The binder covers a loop-rich surface of a putative acetyltransferase from Bacteroidota, where the aromatic residues F33, W53 and W69 and the aliphatic I71 and L99 lie alongside the charged R68, K97 and E100. The binder is an antibody Fv, numbered sequentially along each chain. All structures and outcomes described here are computed predictions, and none is an experimental measurement.

Target sequence: MQGVIIQACTQIGKHCIVNTGASIDHECVIGDFVHISPKVTLCGNIHVGEGTWIGAGTVVIPGVKIGRWSIIGAGSVVDKDIPDGVLALGNRCRIIKSLE

Starting design: VH: QVQLQESGPGLVKPSETLSLTCTVSGGSISIGPYFWGWIRQPPGKGLEWIGSILFGVMTFYNPSLKSRVTISVDTSKNQFSLKMNSMTAADTAVYYCAREKVIYDKSGGKKLILYIDYWGQGTLVTVSS VL: QSALTQPPSVSGAPGQRVAISCTGSSANIGEYSSVHWYQQLPRTAPKLLIYGNNKRPSGVPDRFSGSQSGTSASLVITGLQPEDEADYFCQSTDYSDRQRVFGTGTKVTVL

Folding the sequences together gives this model.
Amino acid sequence: MQGVIIQACTQIGKHCIVNTGASIDHECVIGDFVHISPKVTLCGNIHVGEGTWIGAGTVVIPGVKIGRWSIIGAGSVVDKDIPDGVLALGNRCRIIKSLE
Amino acid sequence: QVQLQESGPGLVKPSETLSLTCTVSGGSISIGPYFWGWIRQPPGKGLEWIGSILFGVMTFYNPSLKSRVTISVDTSKNQFSLKMNSMTAADTAVYYCAREKVIYDKSGGKKLILYIDYWGQGTLVTVSS
Amino acid sequence: QSALTQPPSVSGAPGQRVAISCTGSSANIGEYSSVHWYQQLPRTAPKLLIYGNNKRPSGVPDRFSGSQSGTSASLVITGLQPEDEADYFCQSTDYSDRQRVFGTGTKVTVL
């Protein structure tokens, strides 16, 4: 996608979508089937679990681990780890509900 | 119980823009793990997905239609809409709005499941000179 | 754009068993994607019949069952009844691009 920046030592899984203007800093580990929406910023040392969708304009603070098969709402500021299988959103990002 | 109802013109001239609206009752469109989608079915033919929106998160479009399709939400009216530019006779179809449920299926492994749990009644759109 | 492959038609007498196949690829049926089934009665909108390969929503008779193996899925109707005469569509999501993919459709005729 245009305007995507991916820094060194970052690993990106298979079948990911990294959309327009997204920025993935150093030492991130992105699982398979992750969707990173436009203008998402992953600061350094971020882990994103398989199948998670991150909404447009979201910022993830360094060192955060986001679980698998979760949905992060657009414009979120993720300052804490997010478990598997949840919908989370907001500034500051908080769990809204389980997807199970 | 959630209900979906399409509204809009039944006749569109070639090269013009189709505008359809889906009114949602019995539930809120605003926040949740639901995609709100548009599907069409040419007379006597199969189903074709047009696109789906997860409000506040993301939108997906059928790549073959993406250049001329826009899906939008009006949360104040609890509605979502389809605009499709440059209509041709090949676009004649019944247009359905739909709700897609998103679940994390622990029993089927680590998969995200997307299925339509409610369909609208459908509205026929004919493209004719 | 890809479609899941279904037989155009199947038929059976009342009380018989019919099966409808739905064949895709590893990107849209298999480990990462489940198959859902919709029933479309004549001149009506489709309705959900089976989701997540084999789950029945409330109100769907247990004579309808679904399964998935490899890149294929199957809908089975046992004890076929006249009201089962309809079109049946499978659907999945292609994991590589998140497209919703429908099957080509199967007309079930009750003899």

Initially, heavy-chain CDR-H3 meets target W53, W69, L99 and E100, while CDR-H2 reaches H35, W53, I71 and A74. The light-chain contacts center on target F33.

Candidate 1, light-chain R98P, is expected to enhance affinity. This CDR-L3 position trades a hydrogen bond to the backbone of target F33 for packing against W53, suggesting that a compact nonpolar ring suits the site. Light-chain Y95 also gains target W53, heavy-chain L112 gains I71 and L99, and heavy-chain K110 no longer lies near the like-charged target R68. The substitution is carried forward.

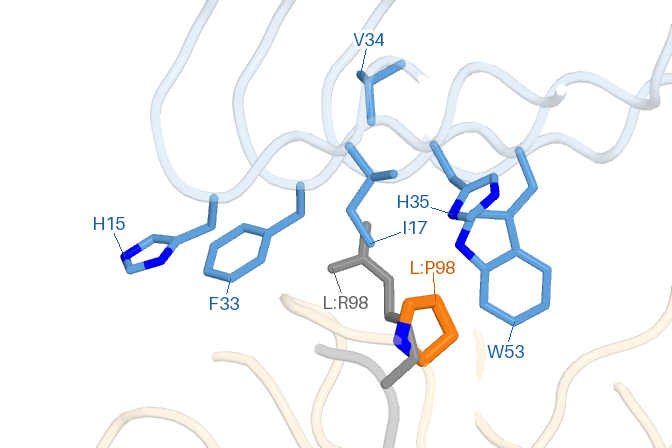
Light-chain R98P near target F33, H35 and W53, with the old side chain gray, the new one orange and target residues blue. Here and below, any dashes link polar atoms that lie close in one sampled model; some don't hold up in repeat predictions, and the text doesn't count them.

Candidate 2 combines heavy-chain L112P with light-chain D97E and P98L, and is predicted to diminish binding sharply. Beforehand, heavy-chain L112 rests against target W69, I71 and L99, light-chain P98 meets W53, and light-chain D97 grazes I17. The variant cannot be placed reliably. Proline may remove hydrophobic packing and distort CDR-H3, although its effect is not isolated.

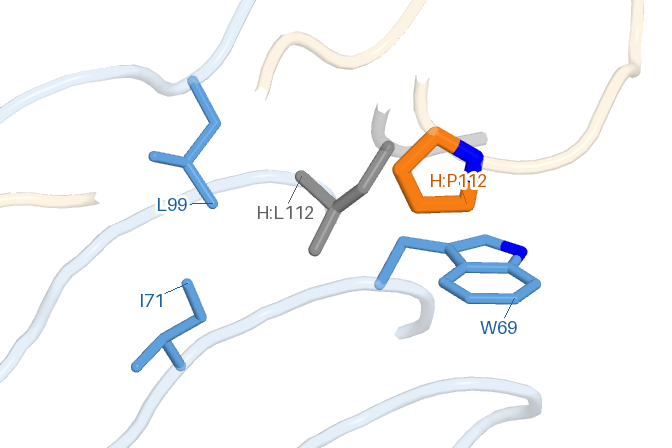
Heavy-chain L112P beside target W69, I71 and L99.

Candidate 3, with heavy-chain Y104W and light-chain Y95I and S96L, is inferior by the score. The tryptophan keeps the backbone hydrogen bond to target L99 but loses D84. The isoleucine retains only W69 of the three target aromatics that light-chain Y95 touches, while the leucine preserves contact with H15 and F33. Heavy-chain L112 also loses target I71 and L99, so thinner packing is a plausible cause.

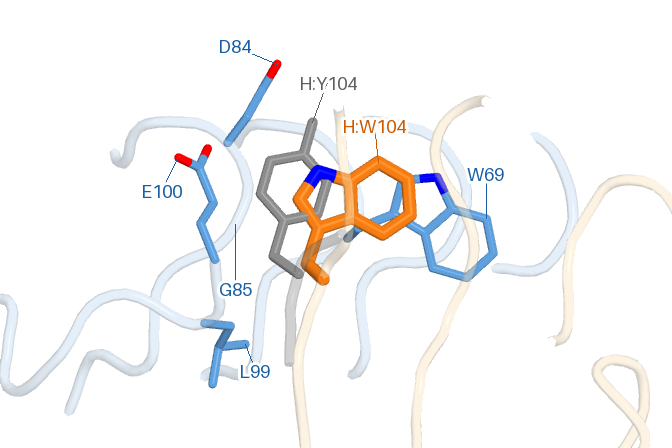
Heavy-chain Y104W among target W69, D84, G85, L99 and E100.

In candidate 4, heavy-chain V57E, F60A and Y104S are together predicted to be very harmful. The original valine contacts target G73, the phenylalanine H35 and W53, and the tyrosine a patch including W69 and L99. No dependable bound arrangement emerges, perhaps because two aromatic rings are removed as a charge is introduced.

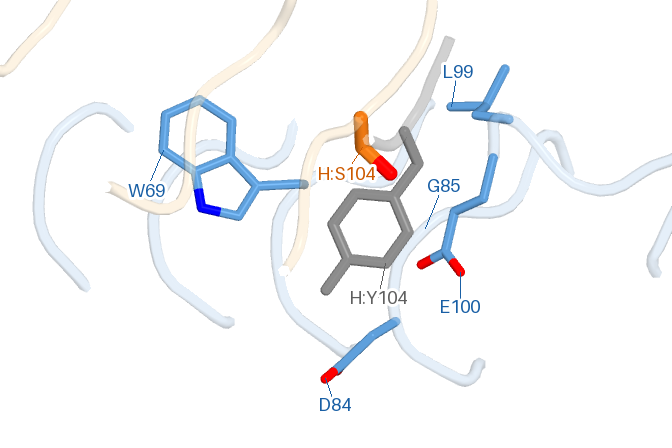
Heavy-chain Y104S with target W69, D84 and L99.

Candidate 5 carries heavy-chain F35I and L54N with light-chain S96Y and P98I, and is expected to reduce affinity greatly. In the best design so far, heavy-chain F35 and light-chain P98 lie against target W53, heavy-chain L54 against I71, and light-chain S96 against H15 and F33. The new contacts are uncertain, but a polar asparagine facing target I71 could contribute.

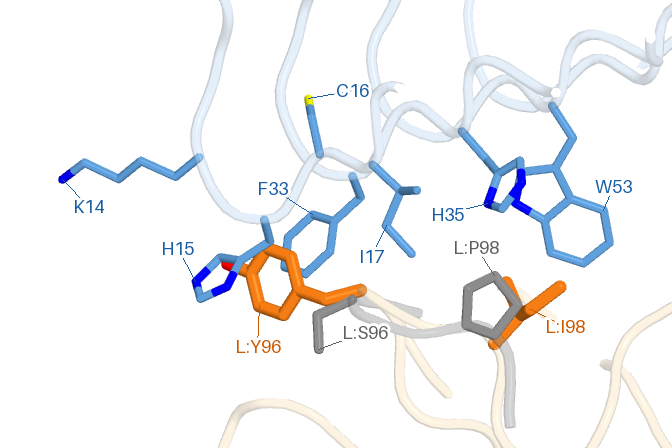
Light-chain S96Y and P98I, overlaid on the earlier design's pose, near target H15, F33 and W53.

Candidate 6, heavy-chain K111R, is predicted to be harmless, with no clear gain. Either side chain lies against target W69, consistent with two long cationic residues serving equally beside an aromatic ring. Lysine is retained.

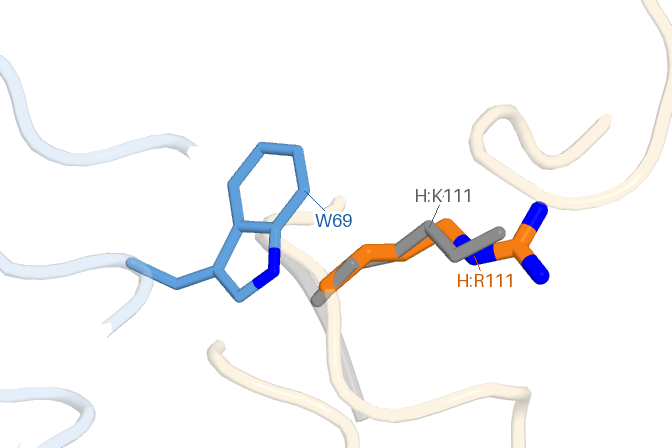
Heavy-chain K111R next to target W69.

Candidate 7 introduces heavy-chain P33D and F35L with light-chain S96R, and is predicted to boost binding. The aspartate in CDR-H1 replaces packing on target K97 and L99 with a salt bridge to K97. The leucine gives up target W53, and the arginine keeps H15 and F33. Light-chain Y95 and P98 also loosen from target W53, and heavy-chain L112 from L99. The charge pair may outweigh these losses, but no substitution can be credited alone. All three are carried forward.

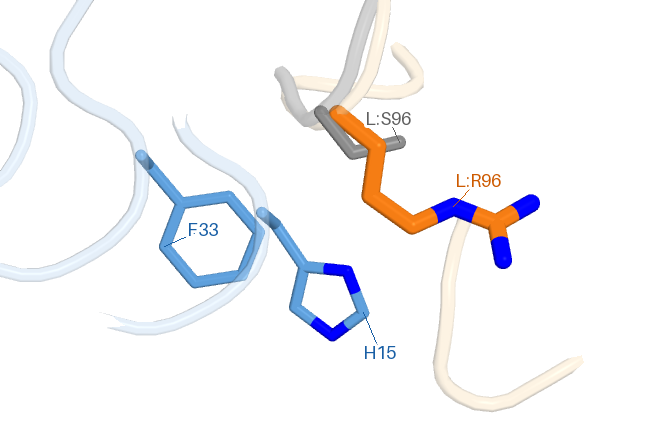
Light-chain S96R beside target H15 and F33.

Candidate 8, comprising heavy-chain G56P and Y104F and light-chain Y32I, is far inferior by the score. The phenylalanine preserves the contacts of heavy-chain Y104, and the isoleucine still meets target F33. The clearest change is the loss of the backbone hydrogen bond between heavy-chain G56 and target A74. Proline, with its restricted backbone and no amide hydrogen, probably fits this part of CDR-H2 poorly.

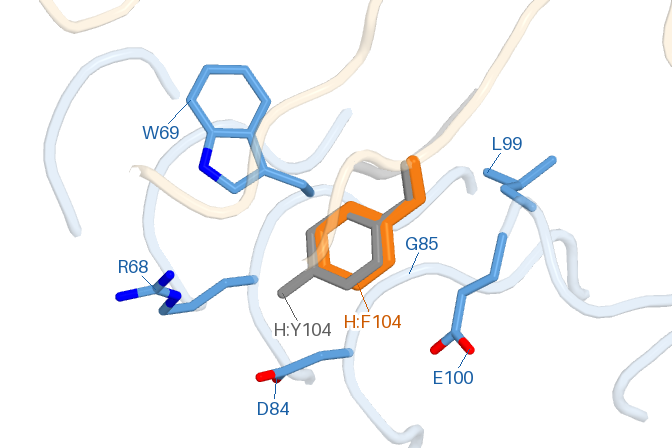
Heavy-chain Y104F among target W69, D84, L99 and E100.

Candidate 9 joins heavy-chain L114M to light-chain Y32N, Y95I and P98A, and is predicted to diminish binding substantially. The methionine maintains contact with target W53. However, the asparagine only brushes target F33, the isoleucine loses W69, and the alanine keeps just a marginal contact with H35. Replacing both tyrosines likely leaves the target's aromatics less well covered.

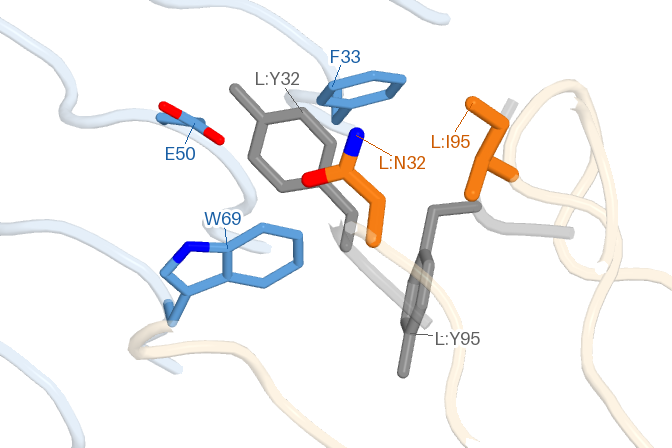
Light-chain Y95I and Y32N with target F33, E50 and W69.

Candidate 10, heavy-chain V102Y alone, is expected to reduce affinity. The CDR-H3 valine scarcely reaches target I71 and L99, whereas tyrosine packs against both, adds W53 and hydrogen-bonds to the W69 backbone. These richer contacts do not explain the result, though crowding is one possibility.

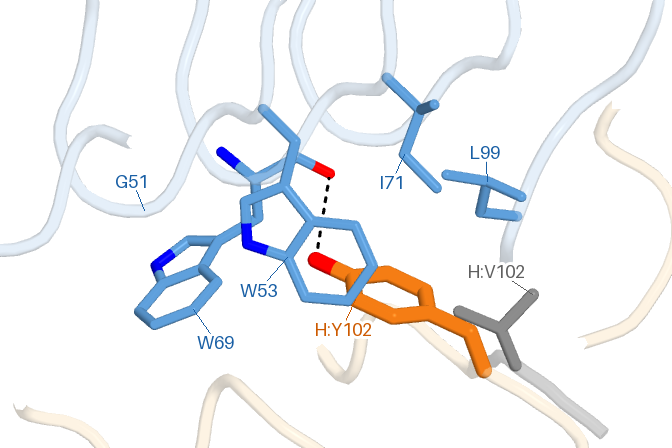
Heavy-chain V102Y near target W53, W69, I71 and L99.

In candidate 11, heavy-chain G32N, K110E and L112S with light-chain Y32F are predicted to be strongly harmful. Previously, the glycine skims target L87 and K97, the lysine forms a backbone hydrogen bond with W69, the leucine contacts W53, W69 and I71, and the tyrosine meets F33. The variant's position on the target is unresolved, but a small polar serine seems ill suited to the leucine's hydrophobic site.

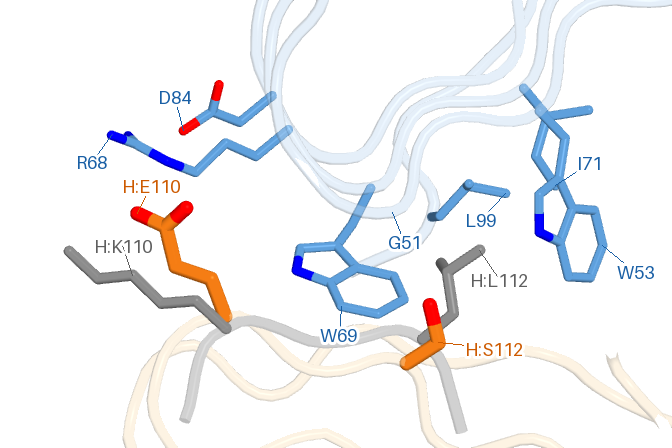
Heavy-chain L112S and K110E, superposed on the earlier design's pose, with target W53, R68, W69 and I71.

Candidate 12 has heavy-chain G32F, G56R and Y104D plus light-chain P98G, and is markedly inferior by the score. Heavy-chain G32 and light-chain P98 make only glancing contacts beforehand, whereas heavy-chain G56 and Y104 bond to the backbones of target A74 and L99, respectively. Without a trustworthy model of the complex the cause is uncertain, although the aspartate would replace a ring with negative charge near target D84 and E100.

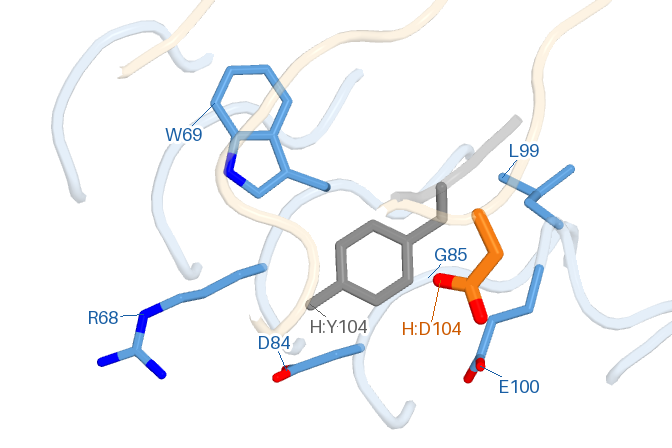
Heavy-chain Y104D, overlaid on the earlier design's pose, near target W69, D84, L99 and E100.

Candidate 13 combines heavy-chain D33P and L112F with light-chain N28S and Y95F, and is predicted to be helpful. Heavy-chain F112 keeps target W53, W69 and I71 and adds S70 and L99, while the restored proline exchanges the K97 salt bridge for packing. Light-chain F95 retains target F33 and W69, and light-chain position 28 has no stable contact either way. Elsewhere, heavy-chain I31 gains target L89 and light-chain P98 regains W53. Fuller hydrophobic packing may account for the joint gain, and all four substitutions are carried forward.

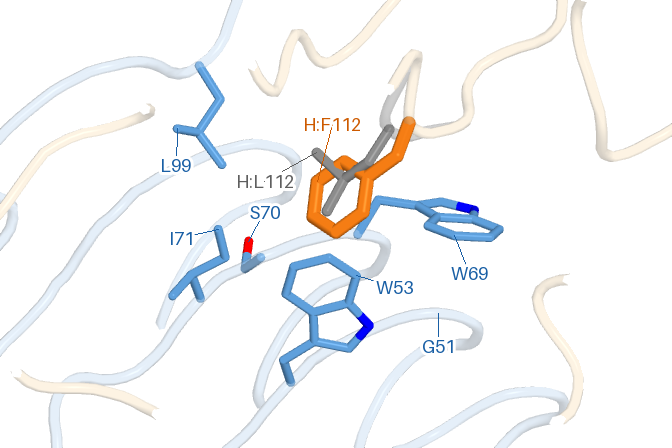
Heavy-chain L112F among target W53, W69, S70, I71 and L99.

Candidate 14, with heavy-chain V57E, Y104F and F112L and light-chain R96F, is expected to reduce affinity severely. In the best design so far, the valine touches target I71, the tyrosine and phenylalanine share W69 and L99, and the arginine meets H15 and F33. No reliable new contacts can be assigned. A glutamate beside nonpolar target I71 and the loss of the heavy-chain F112 ring are both possible causes.

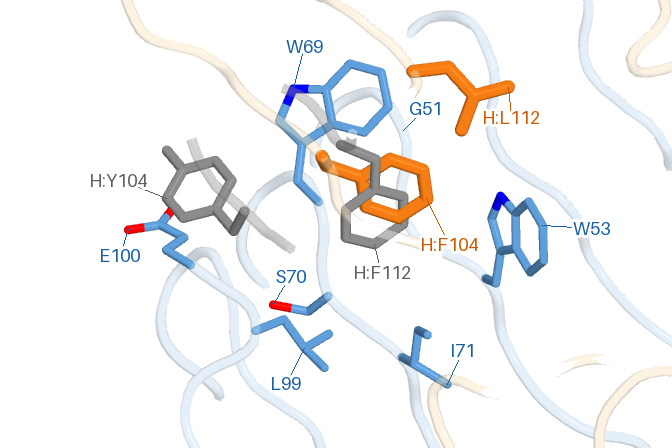
Heavy-chain Y104F and F112L with target W53, W69, I71 and L99.

Candidate 15, heavy-chain L114R, is predicted to diminish binding greatly. Both side chains only graze target W53, yet heavy-chain L54 and V57 lose target I71 and heavy-chain I31 loses L89, while heavy-chain P33 gains L99. A long charged residue here may shift the neighboring loops.

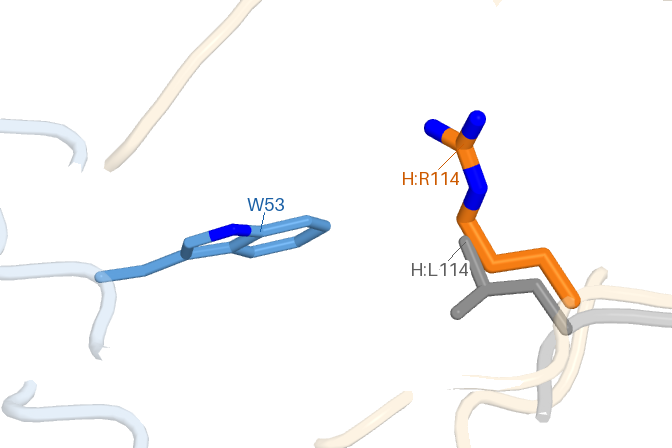
Heavy-chain L114R beside target W53.

The best design overall is candidate 13, which differs from the start by heavy-chain F35L and L112F and light-chain N28S, Y95F, S96R and R98P. It is far superior to the start by the score, and its interface is predicted with moderate confidence.

Final design: VH: QVQLQESGPGLVKPSETLSLTCTVSGGSISIGPYLWGWIRQPPGKGLEWIGSILFGVMTFYNPSLKSRVTISVDTSKNQFSLKMNSMTAADTAVYYCAREKVIYDKSGGKKFILYIDYWGQGTLVTVSS VL: QSALTQPPSVSGAPGQRVAISCTGSSASIGEYSSVHWYQQLPRTAPKLLIYGNNKRPSGVPDRFSGSQSGTSASLVITGLQPEDEADYFCQSTDFRDPQRVFGTGTKVTVL

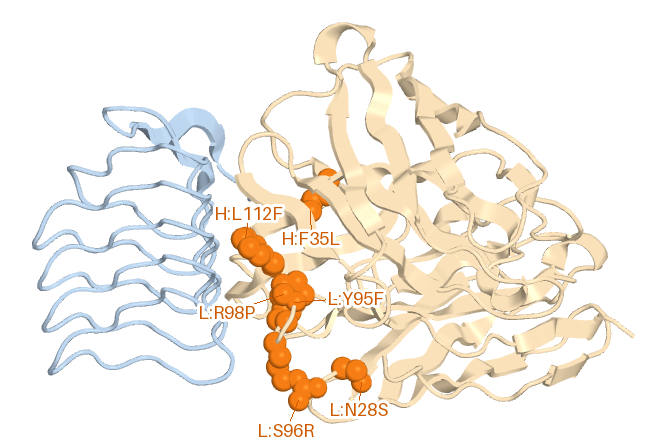
The final complex, with the target pale blue, the binder pale orange and side chains that differ from the start as orange spheres.

The predictions favor nonpolar coverage of target W53, W69, I71 and L99. The best design supplies it with phenylalanine at heavy-chain 112, supported by heavy-chain L54, V57, M58 and F60, and with proline at light-chain 98, the only gain shown in isolation. Aromatic residues at light-chain 32 and 95 cover target F33. Heavy-chain G56 and Y104 provide backbone hydrogen bonds and appear worth keeping, although neither is varied alone. Heavy-chain K106 pairs with target E100, and heavy-chain 111 accepts lysine or arginine.

The predictions disfavor tyrosine at heavy-chain 102 and arginine at heavy-chain 114, so a residue with little target contact is not necessarily free to change. Combined substitutions argue, less directly, against proline or serine at heavy-chain 112, glutamate at heavy-chain 57, and removing the aromatic rings at light-chain 32 and 95.